A minibinder against the ferric uptake regulation protein

The starting design was a 64-residue minibinder with three helices. It lay with its second helix, the following loop and the start of its third helix against the ferric uptake regulation protein from Pseudomonadota, a regulator of bacterial iron balance.

Target sequence: MPEERSELRKAGLKVTHPRLQILKLLEETPQKHMTADEIYRSLMSGGEEIGLATVYRVLNQFESAGLVRKHLFTDAGGTSTQACYELDEGGHHDHMVCEDTGKVIEFYDEQIEKRQEEIAREHGYEIVNHSLVMYVRPIKKA

Starting binder sequence: SNRLKRRFKRKLKRLLRRKAKMSQEEFEREMNALLAEIDASGIGDEGMDLDATVKELAAEIAAQ

Predicted starting complex, target first:
């Protein structure tokens, strides 16, 4: 965990066991976008005794320090909005969310980005920040 | 201070009591706001054991 300790210190955060374990989990997980409950359950199944409230506190501290990004996505079933967290590794990505499963797919398309900038300029604006979320479903076989 | 800790414990207990009647989004929003208040007050990890406090409060709620 030397890399995780260094990242915490660079972010201005004291090194604590919950912070190390949550950062390690977010770095190692193949699921790039996790809810606080998913993080909690993953830590618990790995044998960690880190409570859900501590997970929220650490994620809030990480977001404030710029270590993670928080996204609000509609969950599977389409009726409630959940906070999902990913490491802030720089760079911009847009997101698709599968309505059936809640799976999150990152994408970047330079032509979409340019077109968004053009639209803003046509209305007399510059884009300062944006987030594109598309809600999708699998294409059914014929 | 102990006064701040009692205030936060009271707010946290109220939130936990309401959890079953809240949506996931509402609960997360209120929990994050409270935790941000705790952090802004300067109460560090050594000043308030959050997991132990939640466990204690959950037991108090169940006993009522």
């Amino acid at each position: 965990m030397p890399e995780e300790r260094s990242e915490l210190r660079k972010a201005g955060l004291k090194v604590t066991h919950p912070r190390l374990q949550i950062l390690k989990l977010l770095e190692e997980t193949p699921q790039k976008h996790m809810t606080a409950d998913e993080i909690y359950r993953s830590l618990m199944s790995g044998g960690e005794e880190i409570g859900l409230a501590t997970v929220y506190r650490v994620l809030n501290q990480f977001e404030s320090a710029g270590l993670v990004r928080k996204h609000l996505f509609t969950d599977a079933g389409g009726t409630s909005t959940q906070a999902c967290y990913e490491l802030d590794e720089g760079g911009h990505h847009d997101h698709m969310v599968c309505e059936d499963t809640g799976k999150v797919i990152e994408f970047y398309d330079e032509q979409i980005e340019k077109r968004q900038e053009e639209i803003a300029r046509e209305h007399g604006y510059e884009i300062v920040n944006h987030s594109l979320v598309m809600y999708v479903r699998p294409i059914k076989k014929a | 201070s102990n006064r701040l800790k009692r205030r936060f414990k009271r707010k946290l207990k109220r939130l936990l009591r309401r959890k079953a009647k809240m949506s996931q989004e509402e609960f997360e929003r209120e929990m994050n706001a409270l935790l941000a208040e705790i952090d802004a007050s300067g109460i560090g990890d050594e000043g308030m054991d959050l997991d132990a406090t939640v466990k204690e409060l959950a037991a108090e709620i169940a006993a009522q």

Binder residues F27, E28, M31 and L35 gathered around target Y56, while binder D39 and D45 formed salt bridges with target R57. At one end of the interface, binder E25 rested on target T81, in a strand. At the other, binder D51 hydrogen-bonded to target T54 and the backbone of G51. All structures and outcomes here come from computation, and no affinity was measured.

The first design made the substitution Q24D, at the start of helix 2, and ranked worse than the starting design. The glutamine had only grazed target Y56 and Q82, and the aspartate held no lasting contact. Binder E28 also lost its hydrogen bond to target Y56, which may account for the decline.

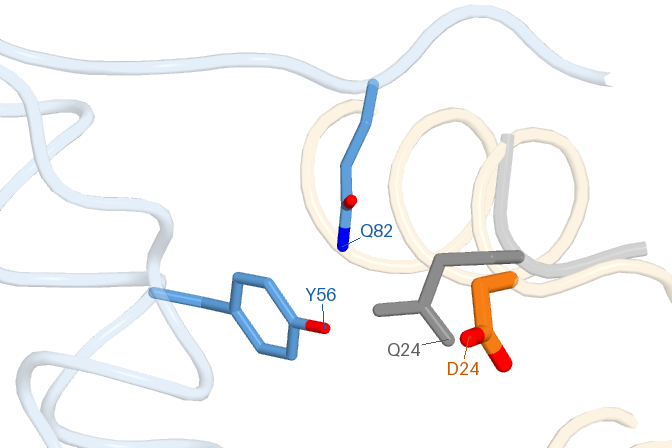
Q24D near target Y56 and Q82, with the old side chain in gray, the new one in orange and target residues in blue. These views use one predicted model apiece and draw its polar contacts as dashes; only those that persist from model to model count as bonds in the text.

I43V, in the binder's loop after helix 2, was predicted to be harmful. The isoleucine had made a backbone hydrogen bond to target R57, and with valine the binder could not be placed reliably. Valine offers the same backbone groups, so that contact does not explain the result.

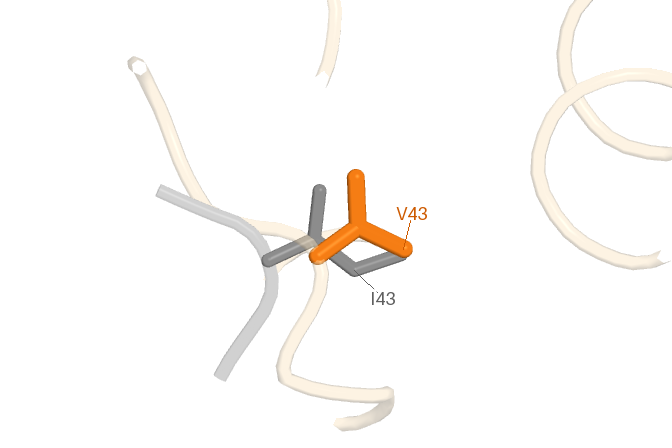
I43V, with no target residue near enough to be drawn.

D51E, in helix 3, also ranked worse than the start. The aspartate had bonded to target G51 and T54, whereas the glutamate design had no dependable binding arrangement. Since the charge was unchanged, the extra methylene may have carried the carboxylate past its partners.

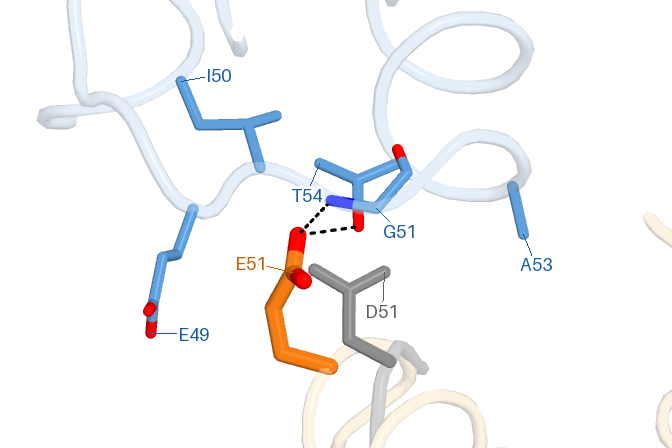
D51E beside target E49, I50, G51, A53 and T54.

N32I, in the middle of helix 2, was predicted to stabilize the complex and gave a new running best. The asparagine had merely brushed target Y56, N60, K70 and Y85. Isoleucine settled against target N60, and binder D39 gained packing against target R57, although the hydrogen bond from binder E28 to target Y56 disappeared. A branched nonpolar side chain probably filled this space better than an amide with no firm partner.

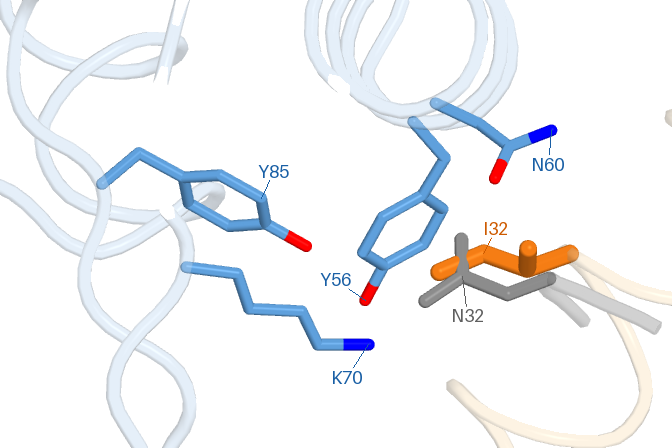
N32I among target Y56, N60, K70 and Y85.

With I32 in place, D51V ranked far worse. The bonds to target G51 and T54 gave way to a complex too uncertain to interpret. Valine's side chain cannot accept hydrogen bonds, a likely reason for the loss.

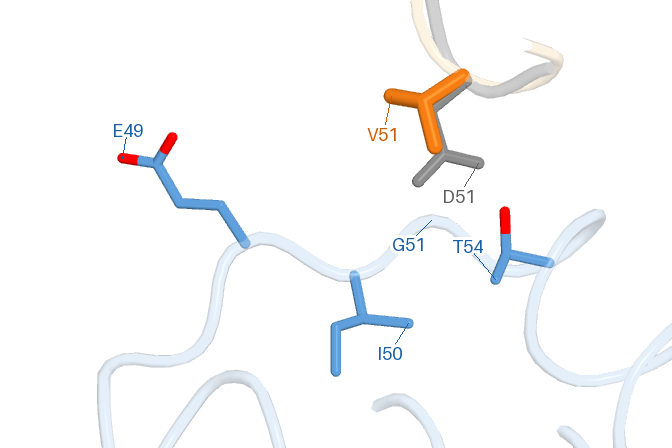
D51V, overlaid on the earlier design's pose, near target E49, I50, G51 and T54.

E28S, in helix 2, made the design more likely to bind, by the model, and was carried forward with N32I. Serine lay against target Y56 as glutamate had, and the differences appeared elsewhere. Binder K19 gained a salt bridge with target D37, and binder Q24 gained packing on target T35 and a backbone-to-backbone hydrogen bond with T81. In exchange, binder D39 lost its packing on target R57 and its hydrogen bond to Q61, and binder I43 lost its backbone bond to target R57. The smaller side chain may have let the start of helix 2 draw closer to the target's strand.

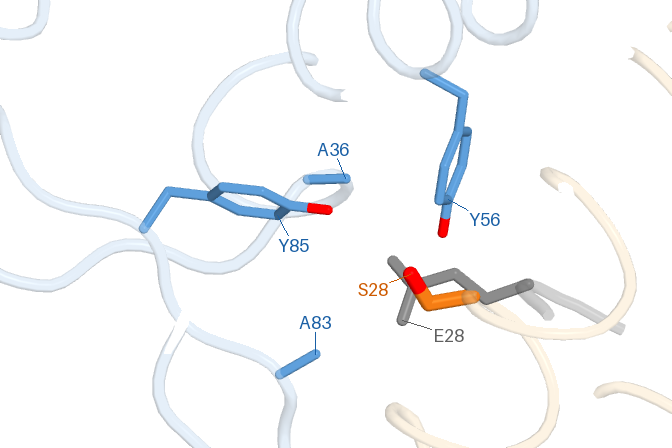
E28S with target A36, Y56, A83 and Y85.

D39A, late in helix 2, was predicted to destabilize the complex relative to this running best. The aspartate had paired with target R57, while alanine kept no stable contact. Binder I32 also lost its packing on target N60, and binder D51 its bond to the backbone of target G51. The charge pair thus seemed to help seat the wider interface.

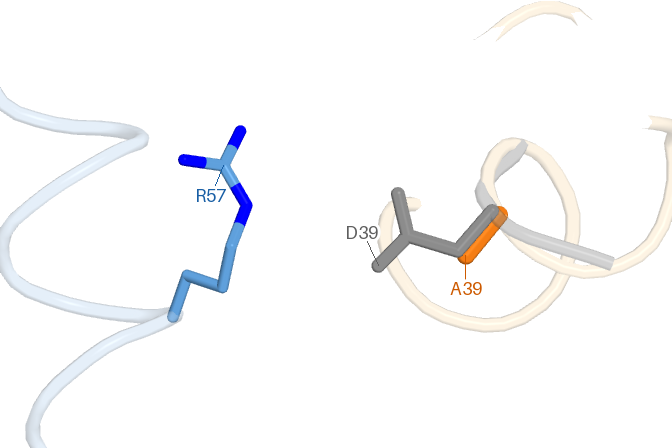
D39A next to target R57.

The design with F27Y, in helix 2, was expected to be a much weaker binder. Phenylalanine had packed against target Y56, but tyrosine only skimmed Y56 and L52, and the binder shifted. New contacts formed, including a hydrogen bond from binder Q24 to target Y56, but the K19 and Q24 contacts that had arrived with E28S were lost. The site apparently had no room or partner for the added hydroxyl.

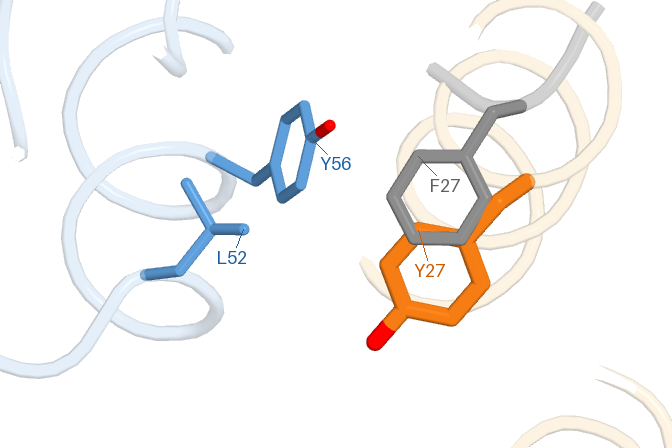
F27Y beside target L52 and Y56.

I32P ranked far below the running best. Isoleucine had by now been resting on both target Y56 and N60. Proline still touched Y56 and showed a backbone hydrogen bond to N60, but the binder moved, losing the K19 bridge to target D37 and the Q24 contacts with target T35 and T81. Proline lacks the amide hydrogen that a helix needs, and it probably distorted helix 2.

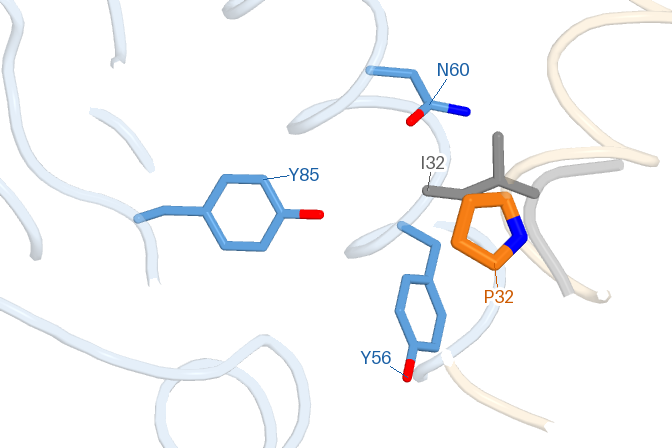
I32P with target Y56, N60 and Y85.

F8Y, in helix 1, was predicted to be harmless, ranking about the same, and was not kept. Neither ring engaged the target in a lasting way. Binder L50 gained packing on target R57, while binder Q24 and D51 lost bonds to the backbones of target T81 and G51, respectively, with little net effect.

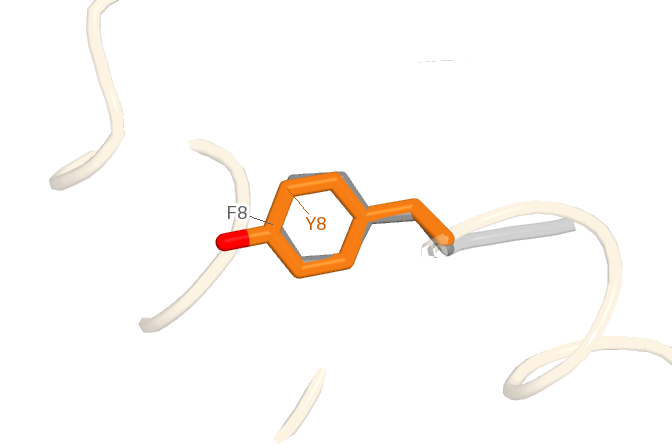
F8Y, with no target residue within drawing range.

N2R, near the binder's amino terminus, left the ranking essentially unchanged, and the running best stood. Neither side chain had a steady partner on the target, which probably explains why the added charge mattered so little.

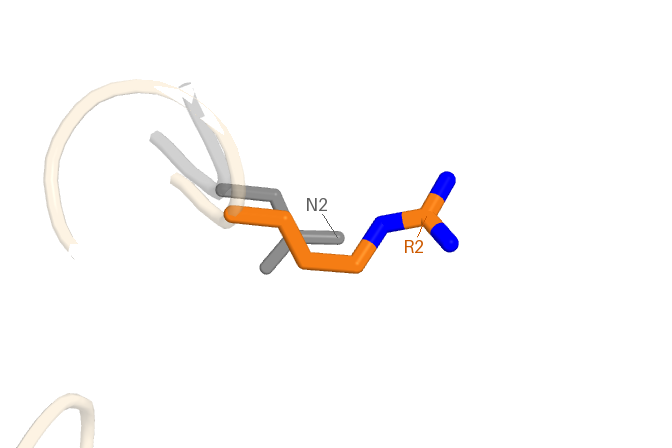
N2R, with no target residue close enough to show.

E25D, early in helix 2, was predicted to be very harmful. Glutamate had lain across target L72, T81, Q82 and A83. Aspartate retained the backbone-to-backbone hydrogen bond with T81 and the packing on L72 and T81, but no longer reached Q82 or A83. With charge preserved, side-chain length appeared to be what counted.

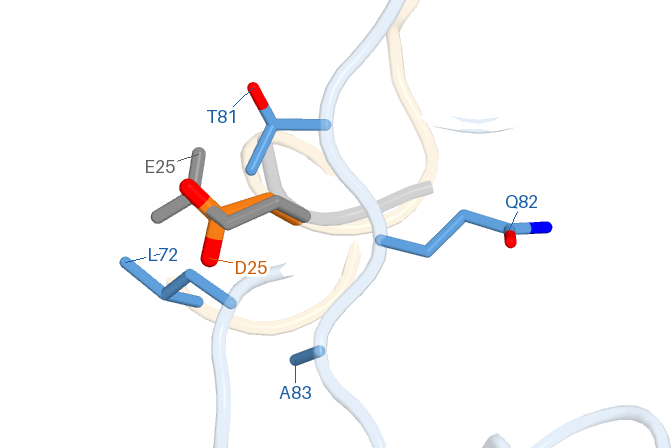
E25D against target L72, T81, Q82 and A83.

With D51N, the design was far less likely to bind, by the model. In the running best, the aspartate hydrogen-bonded to the backbone of target G51, L52, A53 and T54, and to the T54 side chain. Asparagine kept the bonds to A53 and T54 but not those to G51 and L52, and binder Q24 lost its backbone bond to target T81. Exposed amide groups at the start of a helix suit a negative carboxylate, so a neutral side chain of similar size probably capped this target helix less well.

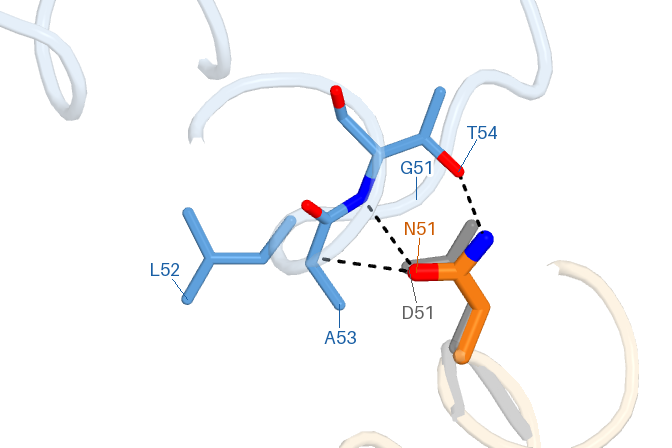
D51N at target G51, L52, A53 and T54.

D51Y ranked far worse as well. In place of the aspartate's hydrogen-bond network, the prediction offered no trustworthy placement of the binder. A bulky, uncharged ring presumably could not serve as the cap.

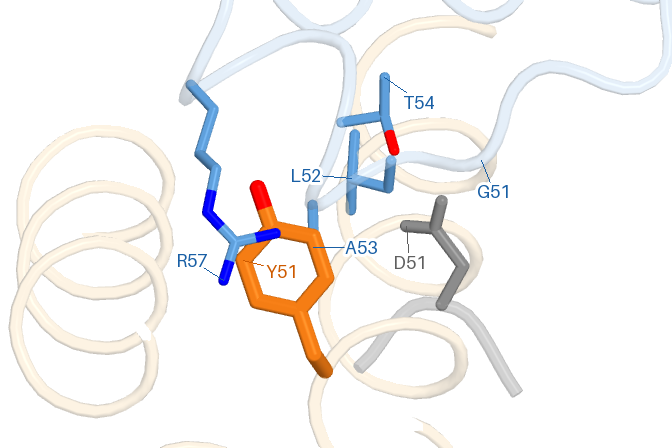
D51Y, overlaid on the earlier design's pose, near target G51, L52, A53, T54 and R57.

E25A was predicted to destabilize the complex severely. Glutamate had spanned target L72 and T81 through A83, and with alanine the binder's position became uncertain. As with E25D, the result suggested that a shortened side chain could not cover these strands.

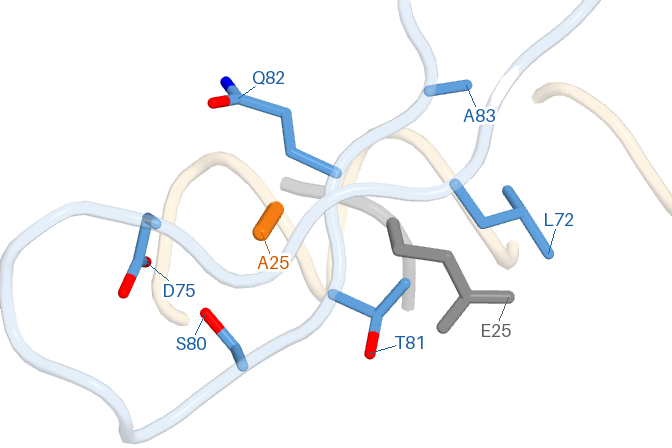
E25A with target L72, D75, S80, T81, Q82 and A83.

Q24D, now made alongside N32I and E28S, ranked better and was kept. Like the glutamine it replaced, aspartate packed against target T35 and Q82, shared a backbone hydrogen bond with T81 and bonded to the backbone of A83. Elsewhere, binder K19 came near the like charge of target R41, and binder L35 lost contact with target A53. These contacts do not explain the gain, though aspartate is often favorable in the first turn of a helix. The same substitution had ranked worse in the starting design, where position 24 hardly reached the target, so its value probably depended on how that end of the helix was seated.

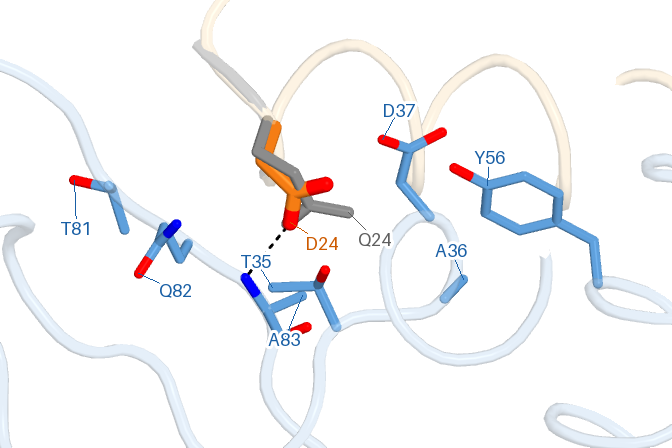
Q24D among target T35, A36, D37, Y56, T81, Q82 and A83.

The best design overall combined Q24D, E28S and N32I. It ranked far better than the start, and its interface was predicted with confidence.

Final binder sequence: SNRLKRRFKRKLKRLLRRKAKMSDEEFSREMIALLAEIDASGIGDEGMDLDATVKELAAEIAAQ

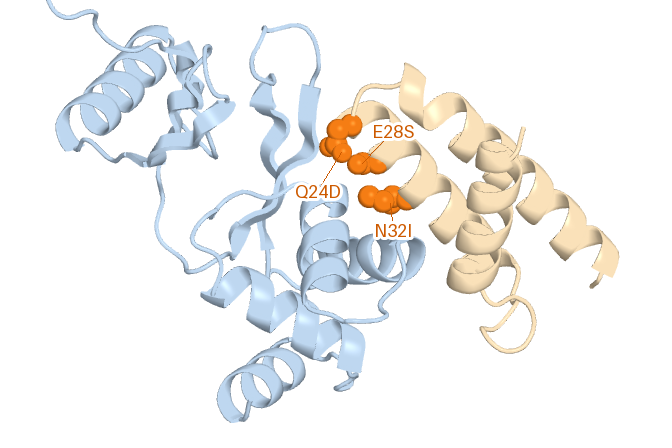
The whole final complex, with the target in pale blue, the binder in pale orange and the side chains changed by Q24D, E28S and N32I as orange spheres.

The predictions favor a binder that holds this target's Y56 and R57 in the middle and is anchored on either side. Around target Y56, they favor the nonpolar binder residues F27, M31, I32 and L35, with I32 also covering target N60 and a small serine at 28. Target R57 is met by the acidic D39 and D45 of the binder, though only D39 was tested. At the start of the target helix following G51, the preference is specifically for aspartate at binder position 51, which outranked glutamate, asparagine, valine and tyrosine. Along target L72 and T81 through A83, it is for the full length of glutamate at binder position 25, and for aspartate at 24 once S28 and I32 are present. The predictions argue against shortening E25 or I43, removing the charge of D39, adding a hydroxyl to F27 or putting proline in the middle of helix 2. The substitutions at binder positions 2 and 8, away from the interface, offered no predicted gain.